The target was an acylphosphatase from Planctomycetota, a member of a family of small enzymes that hydrolyse acyl phosphates. The site lay where a helix runs alongside the edge of the β-sheet, a surface that mixes charged side chains with hydrophobic patches.

Target sequence: MNIPTVRYVVRFHGEVQGVGFRANALSQSAGLAVRGFVRNESDGSVQLDVVGVERDLRELVARIEASMKPNIDYQETEKLPSEDRPDEFRIRFS

The binder was an antibody Fv, which began as: VH: EVQLVQSGAEVKKPGSSVKVSCKASGGTFRKLLISWVRQAPGQGLEWMGAILVIRRTTNYAQKFQGRVTITADESTSTAYMELSSLRSEDTAVYYCARSDMMINSATYWGQGTLVTVSS VL: NFMLTQPHSVSESPGKTVTISCTRSSGDIQYYDVQWYQQRPGSAPTTVIYENDLRPSGVPDRFSGSIDSSSNSASLTISGLKTEDEADYYCQSSERSSYSWIFGGGTKLTVL

Predicted complex (target, then binder):
Amino acid sequence: MNIPTVRYVVRFHGEVQGVGFRANALSQSAGLAVRGFVRNESDGSVQLDVVGVERDLRELVARIEASMKPNIDYQETEKLPSEDRPDEFRIRFS
Amino acid sequence: EVQLVQSGAEVKKPGSSVKVSCKASGGTFRKLLISWVRQAPGQGLEWMGAILVIRRTTNYAQKFQGRVTITADESTSTAYMELSSLRSEDTAVYYCARSDMMINSATYWGQGTLVTVSS
Amino acid sequence: NFMLTQPHSVSESPGKTVTISCTRSSGDIQYYDVQWYQQRPGSAPTTVIYENDLRPSGVPDRFSGSIDSSSNSASLTISGLKTEDEADYYCQSSERSSYSWIFGGGTKLTVL
Repeated sequence: MNIPTVRYVVRFHGEVQGVGFRANALSQSAGLAVRGFVRNESDGSVQLDVVGVERDLRELVARIEASMKPNIDYQETEKLPSEDRPDEFRIRFS
Repeated sequence: EVQLVQSGAEVKKPGSSVKVSCKASGGTFRKLLISWVRQAPGQGLEWMGAILVIRRTTNYAQKFQGRVTITADESTSTAYMELSSLRSEDTAVYYCARSDMMINSATYWGQGTLVTVSS
Repeated sequence: NFMLTQPHSVSESPGKTVTISCTRSSGDIQYYDVQWYQQRPGSAPTTVIYENDLRPSGVPDRFSGSIDSSSNSASLTISGLKTEDEADYYCQSSERSSYSWIFGGGTKLTVL
């Protein structure tokens, strides 16, 4: 059975840069089959851009929300068509 | 604990304005998206617009653009919807609804405010 | 712009299962979240499903939601129907970034 994959692009707004947000996101991905990256954006937000089965993406986002709750003012999520990616999740600088 | 309490029913004449309040309790008001939805008698739900409180950014349905104004007052945790140039077809129950923009969450609805526009 | 189309009414007997459809006219439904609201006569709507298939606290698990990309539709399924489930049901989806909501036309569920 092929379980479809999807792409989430999530922007986290608040006191999210310079606080270990991206390192926390990597840690929270443990045990989840997600591919993609987390990156600081020039507007001060942090962008999470991941592909995987939707249940795993929801879980990753929920873990990040719970662990970074004091720092997040609001977030925005865009669901997009899946795409091929290396089997890795990493911090990206550009 | 999460509650939205709206102002009471109003009877208005055509051409006037109405301002409905929506007081939020529970959670953090500044992190809410407050949406306004109306329902004419016997009809379905119709989105009017919304405000993202922390940014004070508003979006209005094109049908109401120019007649609706949505605002928020953080000091009282209250959102407002004002509809001007009222017509008889604006008779409806007006609802506010809230979503927490810090996390994905279910929408919670106010009890509704009946606005009757009659001559 | 897109539309969400629901049947005007559905009916079924207590104890049985009913499915209410919500078909999106354009754009792939799997990339947008669908909410379902229950509205009993004289009452405000309440959320029974959000993000396609999640239940708020207090909503019984006999309410379930699903998406079917091939038909570009969402479904609300209510199993073990009870007379208190008799209500109007609305699906809703959002435009991205604008926070604009589009509602389906609503479905009147009659039990018995």

All structures and outcomes here were computed, and none was checked by experiment. Numbering runs sequentially along each chain, without an antibody scheme. Binder residues are marked heavy or light, and each trial was compared with the best design up to that point, the reference.

The first trial made heavy p.Ile103Leu in CDR-H3, where the isoleucine had rested against target Glu65. My reading of the prediction was that the swap strengthened binding, and it became the reference. The leucine reached target Tyr8, Arg58, Val61 and Thr77, while its backbone hydrogen-bonded to Glu65. Nearby, heavy Met102 changed partners, heavy Lys31 gained a hydrogen bond to the backbone of target Lys69, and heavy Met101 lost its backbone bond to target Gln75. Moving the branch one carbon outward probably let the side chain settle between helix and sheet.

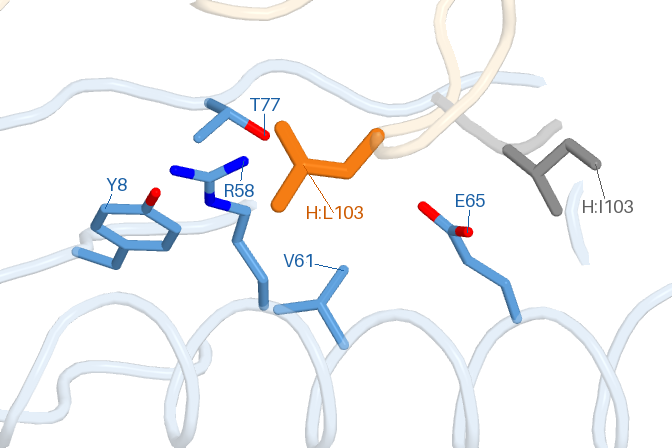
Heavy p.Ile103Leu, with the old side chain in gray laid onto the new pose, the new one in orange, and target Tyr8, Arg58, Val61, Glu65 and Thr77 in blue. Dashes in these pictures mark polar contacts in a single prediction; the text counts only contacts that most of the models share.

Next came heavy p.Asn104Tyr, at an asparagine that had only grazed target Arg58 and Ala62. This variant was predicted to bind worse and was dropped. The tyrosine lay against both residues and hydrogen-bonded to the backbone of Arg58, so the contacts alone did not explain the loss. A large ring may have been awkward to accommodate beside the helix.

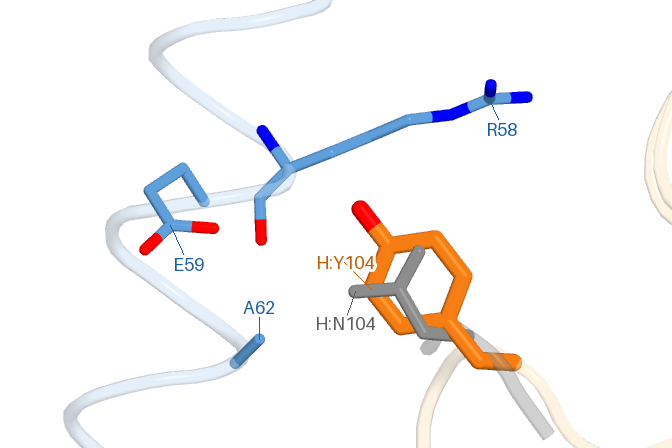
Heavy p.Asn104Tyr beside target Arg58, Glu59 and Ala62.

In CDR-L1, light p.Tyr31Phe removed the hydroxyl from a ring that had covered target Val6, Lys79, Leu80 and Pro81. The bottom line was essentially unaffected predicted binding, and the reference stood. Phenylalanine kept the same partners, suggesting that the ring did the work on this largely nonpolar patch.

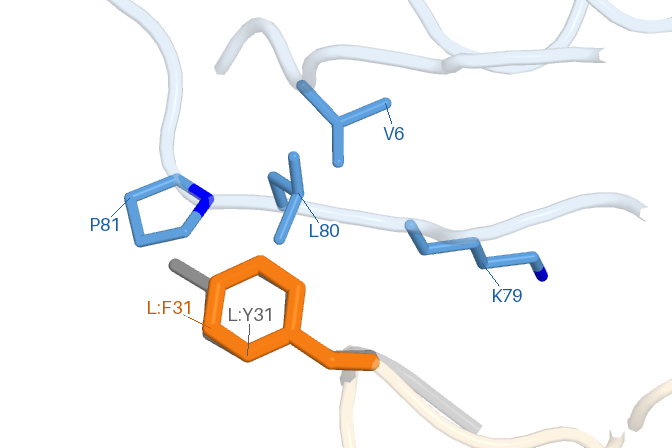
Light p.Tyr31Phe with target Val6, Lys79, Leu80 and Pro81.

The following trial combined heavy p.Arg55Lys with light p.Tyr31Ala, p.Asp33Tyr and p.Arg96Phe. Heavy Arg55 had leaned on and hydrogen-bonded to target Tyr74, and light Tyr31 had covered its patch. Light Asp33 and Arg96 had formed salt bridges with target Lys79 and Glu78, respectively. Predicted affinity worsened sharply, and the set was discarded. The Fv could not be placed reliably, so there were no new contacts to read. Disturbing several contact points together was probably too much, though no single swap could be blamed.

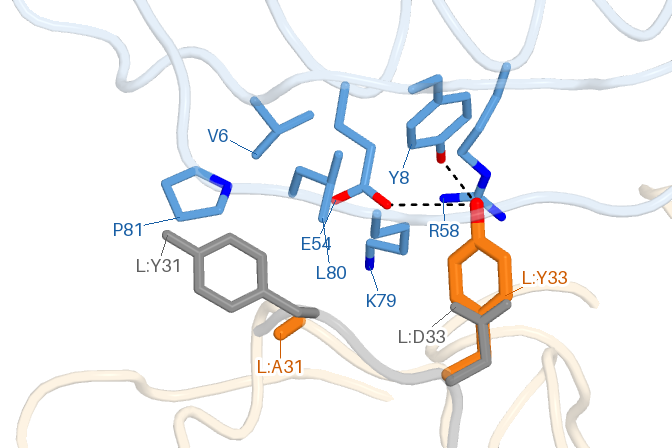
Light p.Tyr31Ala and p.Asp33Tyr with target Val6, Tyr8, Glu54, Arg58, Lys79, Leu80 and Pro81.

Light p.Leu54Lys changed a CDR-L2 leucine that had just brushed target Arg58. Against the reference, modelled binding came out worse, so the leucine stayed. The lysine put a positive charge close to that arginine, making repulsion the likely cause.

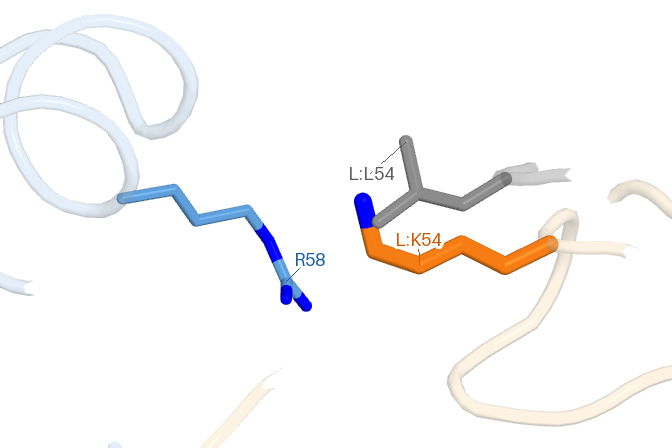
Light p.Leu54Lys beside target Arg58.

Light p.Tyr31Glu returned to the ring over target Val6, Lys79, Leu80 and Pro81. With this swap, the predicted hold on the target loosened greatly, and the tyrosine was retained. No trustworthy pose emerged. Since phenylalanine had been tolerated, I inferred that the patch needed a broad nonpolar face, which a carboxylate could not supply even with a lysine nearby.

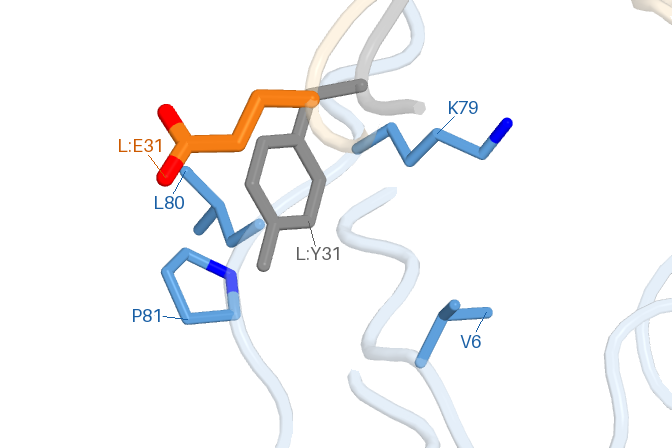
Light p.Tyr31Glu with target Val6, Lys79, Leu80 and Pro81.

In CDR-H2, heavy p.Ile54Leu altered a residue that had sat against target Asp73 and Tyr74. I took the prediction to mean weaker binding, and the swap was left behind. Leucine touched the same residues, so the contacts offered no explanation. Perhaps the β-branched isoleucine better suited the shape of this loop.

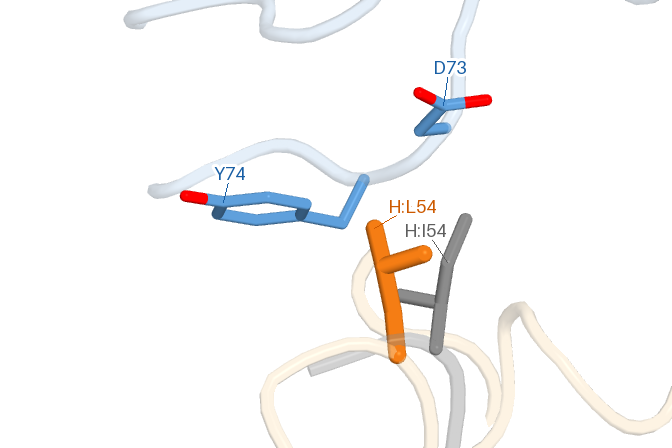
Heavy p.Ile54Leu with target Asp73 and Tyr74.

Heavy p.Asp100Ala replaced a CDR-H3 aspartate that had made no consistent contact with the target. Here the variant was predicted to bind better, and it became the reference. Alanine made no lasting contact either, but neighbouring heavy Met101 now lay against target Tyr74 and recovered its backbone-to-backbone hydrogen bond with Gln75. The benefit therefore looked indirect, perhaps through a better loop conformation or less negative charge approaching an acidic strand.

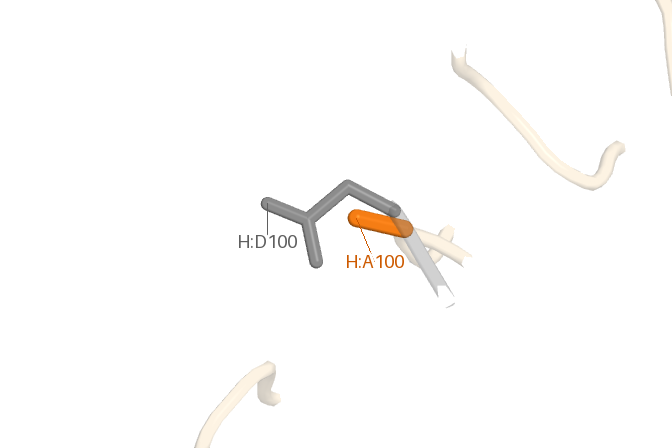
Heavy p.Asp100Ala, with no target residue near enough to be drawn.

In CDR-L3, light p.Arg96Tyr replaced an arginine that had lain along target Glu78, formed a salt bridge with it and hydrogen-bonded to the backbone of Lys79. The upshot was little change in predicted binding, and the arginine stayed. Tyrosine gave up those interactions and rested on target Thr77. The new packing may have compensated, or the salt bridge may have been worth little in competition with water.

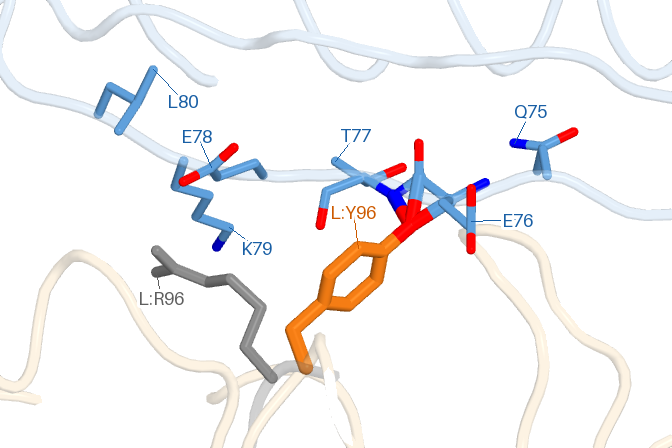
Light p.Arg96Tyr along the target stretch from Gln75 to Leu80.

In the same loop, light p.Tyr99Arg changed a tyrosine that, in the reference, had only skimmed target Glu76. Computed affinity improved, and the swap was carried forward. The arginine formed a salt bridge with Glu76, so a long, complementary side chain had probably turned a marginal contact into a useful one.

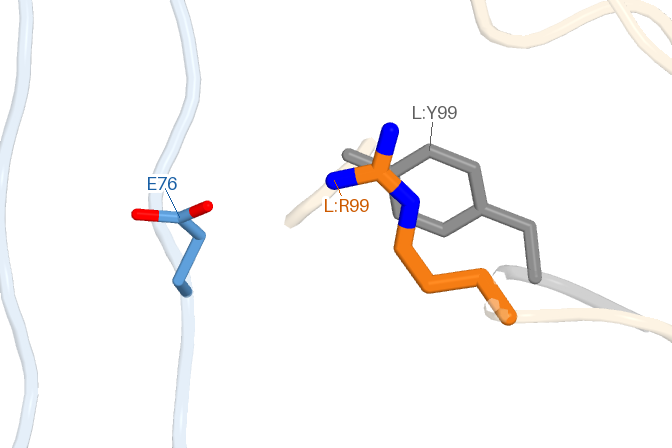
Light p.Tyr99Arg beside target Glu76.

Light p.Leu54Phe revisited the leucine at the fringe of target Arg58. Set against the reference, predicted binding was about equivalent, and the swap was not adopted. The ring did settle against the arginine, as did light Glu51, but that extra packing apparently added little.

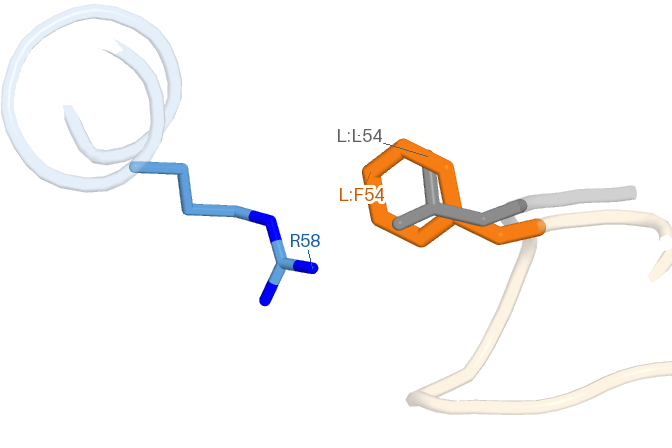
Light p.Leu54Phe beside target Arg58.

Heavy p.Asn104Gly removed a side chain that by then hydrogen-bonded to target Glu65. With glycine, the modelled grip was about unchanged, and the reference stood. The position no longer made steady contact, so the hydrogen bond seemed dispensable. Together with the earlier tyrosine, this suggested that losing bulk here was easier than adding it.

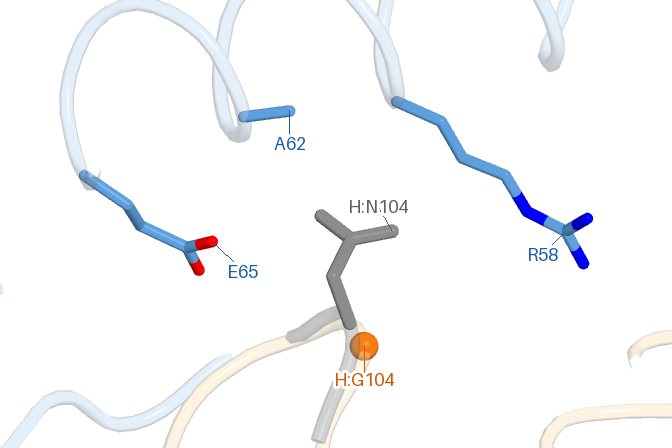
Heavy p.Asn104Gly with target Arg58, Ala62 and Glu65.

Another trial joined heavy p.Lys31Asn and p.Leu52Met with light p.Glu51Met and p.Arg96Gly. Heavy Lys31 had hydrogen-bonded to the backbone of target Lys69 and Ile72 and touched Asp73, while heavy Leu52 had met target Tyr74. Light Glu51 had grazed target Arg58, and light Arg96 had engaged target Glu78 and Lys79. My reading was that the set weakened predicted binding, and it was dropped.

Heavy Asn31 lost the hydrogen bonds, and light Gly96 made no regular contact. Heavy Met52 still met target Tyr74, and the backbone of light Met51 hydrogen-bonded to target Arg58. Shortening the long basic side chains was a plausible cause, although the trial did not separate the swaps.

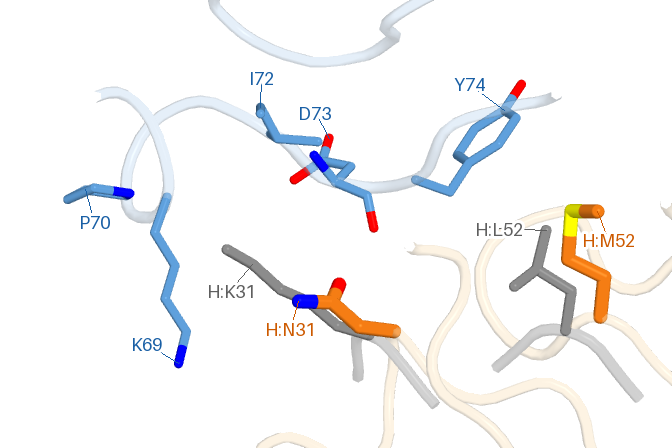
Heavy p.Lys31Asn and p.Leu52Met with target Lys69, Pro70, Ile72, Asp73 and Tyr74.

Heavy p.Asn104Gly then reappeared alongside heavy p.Ala106Val, light p.Asp33Phe and light p.Leu54Tyr. Heavy Asn104 had bonded to target Glu65, and heavy Ala106 had lacked a steady partner. Light Asp33 had paired with target Lys79, and light Leu54 had brushed target Arg58. This variant was expected to bind better, and all four swaps entered the reference.

Light Phe33 traded the salt bridge for packing against target Thr77 and Lys79, while light Tyr54 both lay against and hydrogen-bonded to target Arg58. The backbone of light Gln30 gained a hydrogen bond to target Lys79, and light Glu51 closed on target Arg58. The new heavy residues made little or no contact. Since the glycine alone had been neutral, I suspected the aromatic rings, but neither was isolated, and the valine could have acted indirectly.

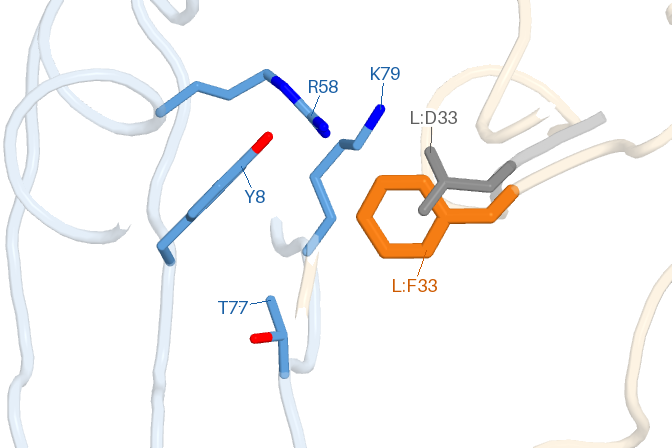
Light p.Asp33Phe with target Tyr8, Arg58, Thr77 and Lys79.

Heavy p.Met101Glu was tried with light p.Tyr31Ala, p.Phe33Trp and p.Tyr54Phe. The methionine had engaged target Tyr74 and Gln75. The light-chain rings had covered, respectively, the target's Val6 patch, Thr77 and Lys79, and Arg58. The bottom line was far poorer predicted binding, so the reference was kept.

Heavy Glu101 and light Ala31 scarcely reached the target. Light Phe54 kept its packing but lost the hydrogen bond, while light Trp33 added contact with target Tyr8. Heavy Lys31, Leu52 and Leu103 also lost interactions. Every variant lacking a ring at light position 31 had fared very badly, which made that loss a suspect, though the other swaps may have contributed.

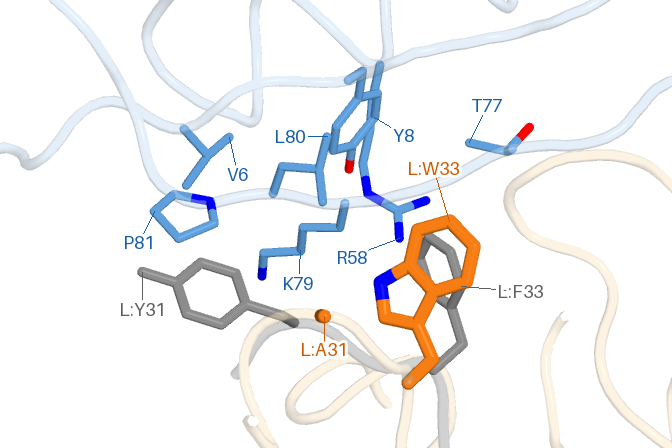
Light p.Phe33Trp and p.Tyr31Ala with target Val6, Tyr8, Arg58, Thr77, Lys79, Leu80 and Pro81.

The best design overall carried heavy p.Asp100Ala, p.Ile103Leu, p.Asn104Gly and p.Ala106Val, with light p.Asp33Phe, p.Leu54Tyr and p.Tyr99Arg. It was predicted to bind far better than the starting Fv, through a confidently modelled interface.

Final sequence: VH: EVQLVQSGAEVKKPGSSVKVSCKASGGTFRKLLISWVRQAPGQGLEWMGAILVIRRTTNYAQKFQGRVTITADESTSTAYMELSSLRSEDTAVYYCARSAMMLGSVTYWGQGTLVTVSS VL: NFMLTQPHSVSESPGKTVTISCTRSSGDIQYYFVQWYQQRPGSAPTTVIYENDYRPSGVPDRFSGSIDSSSNSASLTISGLKTEDEADYYCQSSERSSRSWIFGGGTKLTVL

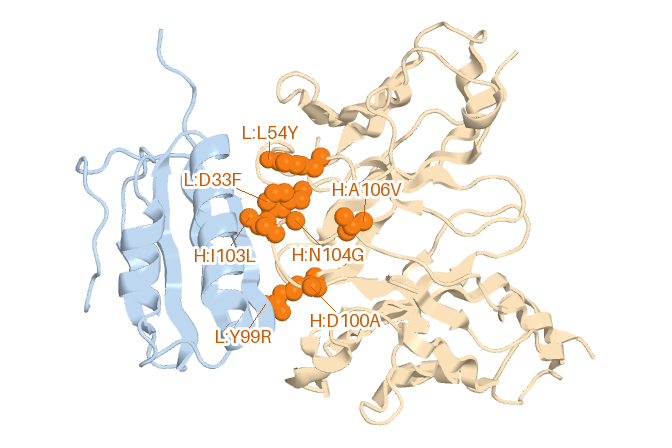
The whole final complex, with the target in pale blue, the binder in pale orange and the side chains that differ from the start as orange spheres.

The predictions favored a binder with nonpolar anchors: an aromatic ring at light 31 over target Val6, Leu80 and Pro81, and leucine at heavy 103 between helix and sheet. Along the target's strand, they favored isoleucine at heavy 54, arginine at light 99 facing target Glu76, and alanine over aspartate at heavy 100. Heavy Lys31 and Met101, which bonded to the target's backbone, and light Phe33 and Tyr54 also looked worth keeping, though their support came from combined swaps. Light 96 accepted either arginine or tyrosine. The changes to avoid were losing the ring at light 31, placing a positive charge at light 54 beside target Arg58, and putting a bulky ring at heavy 104.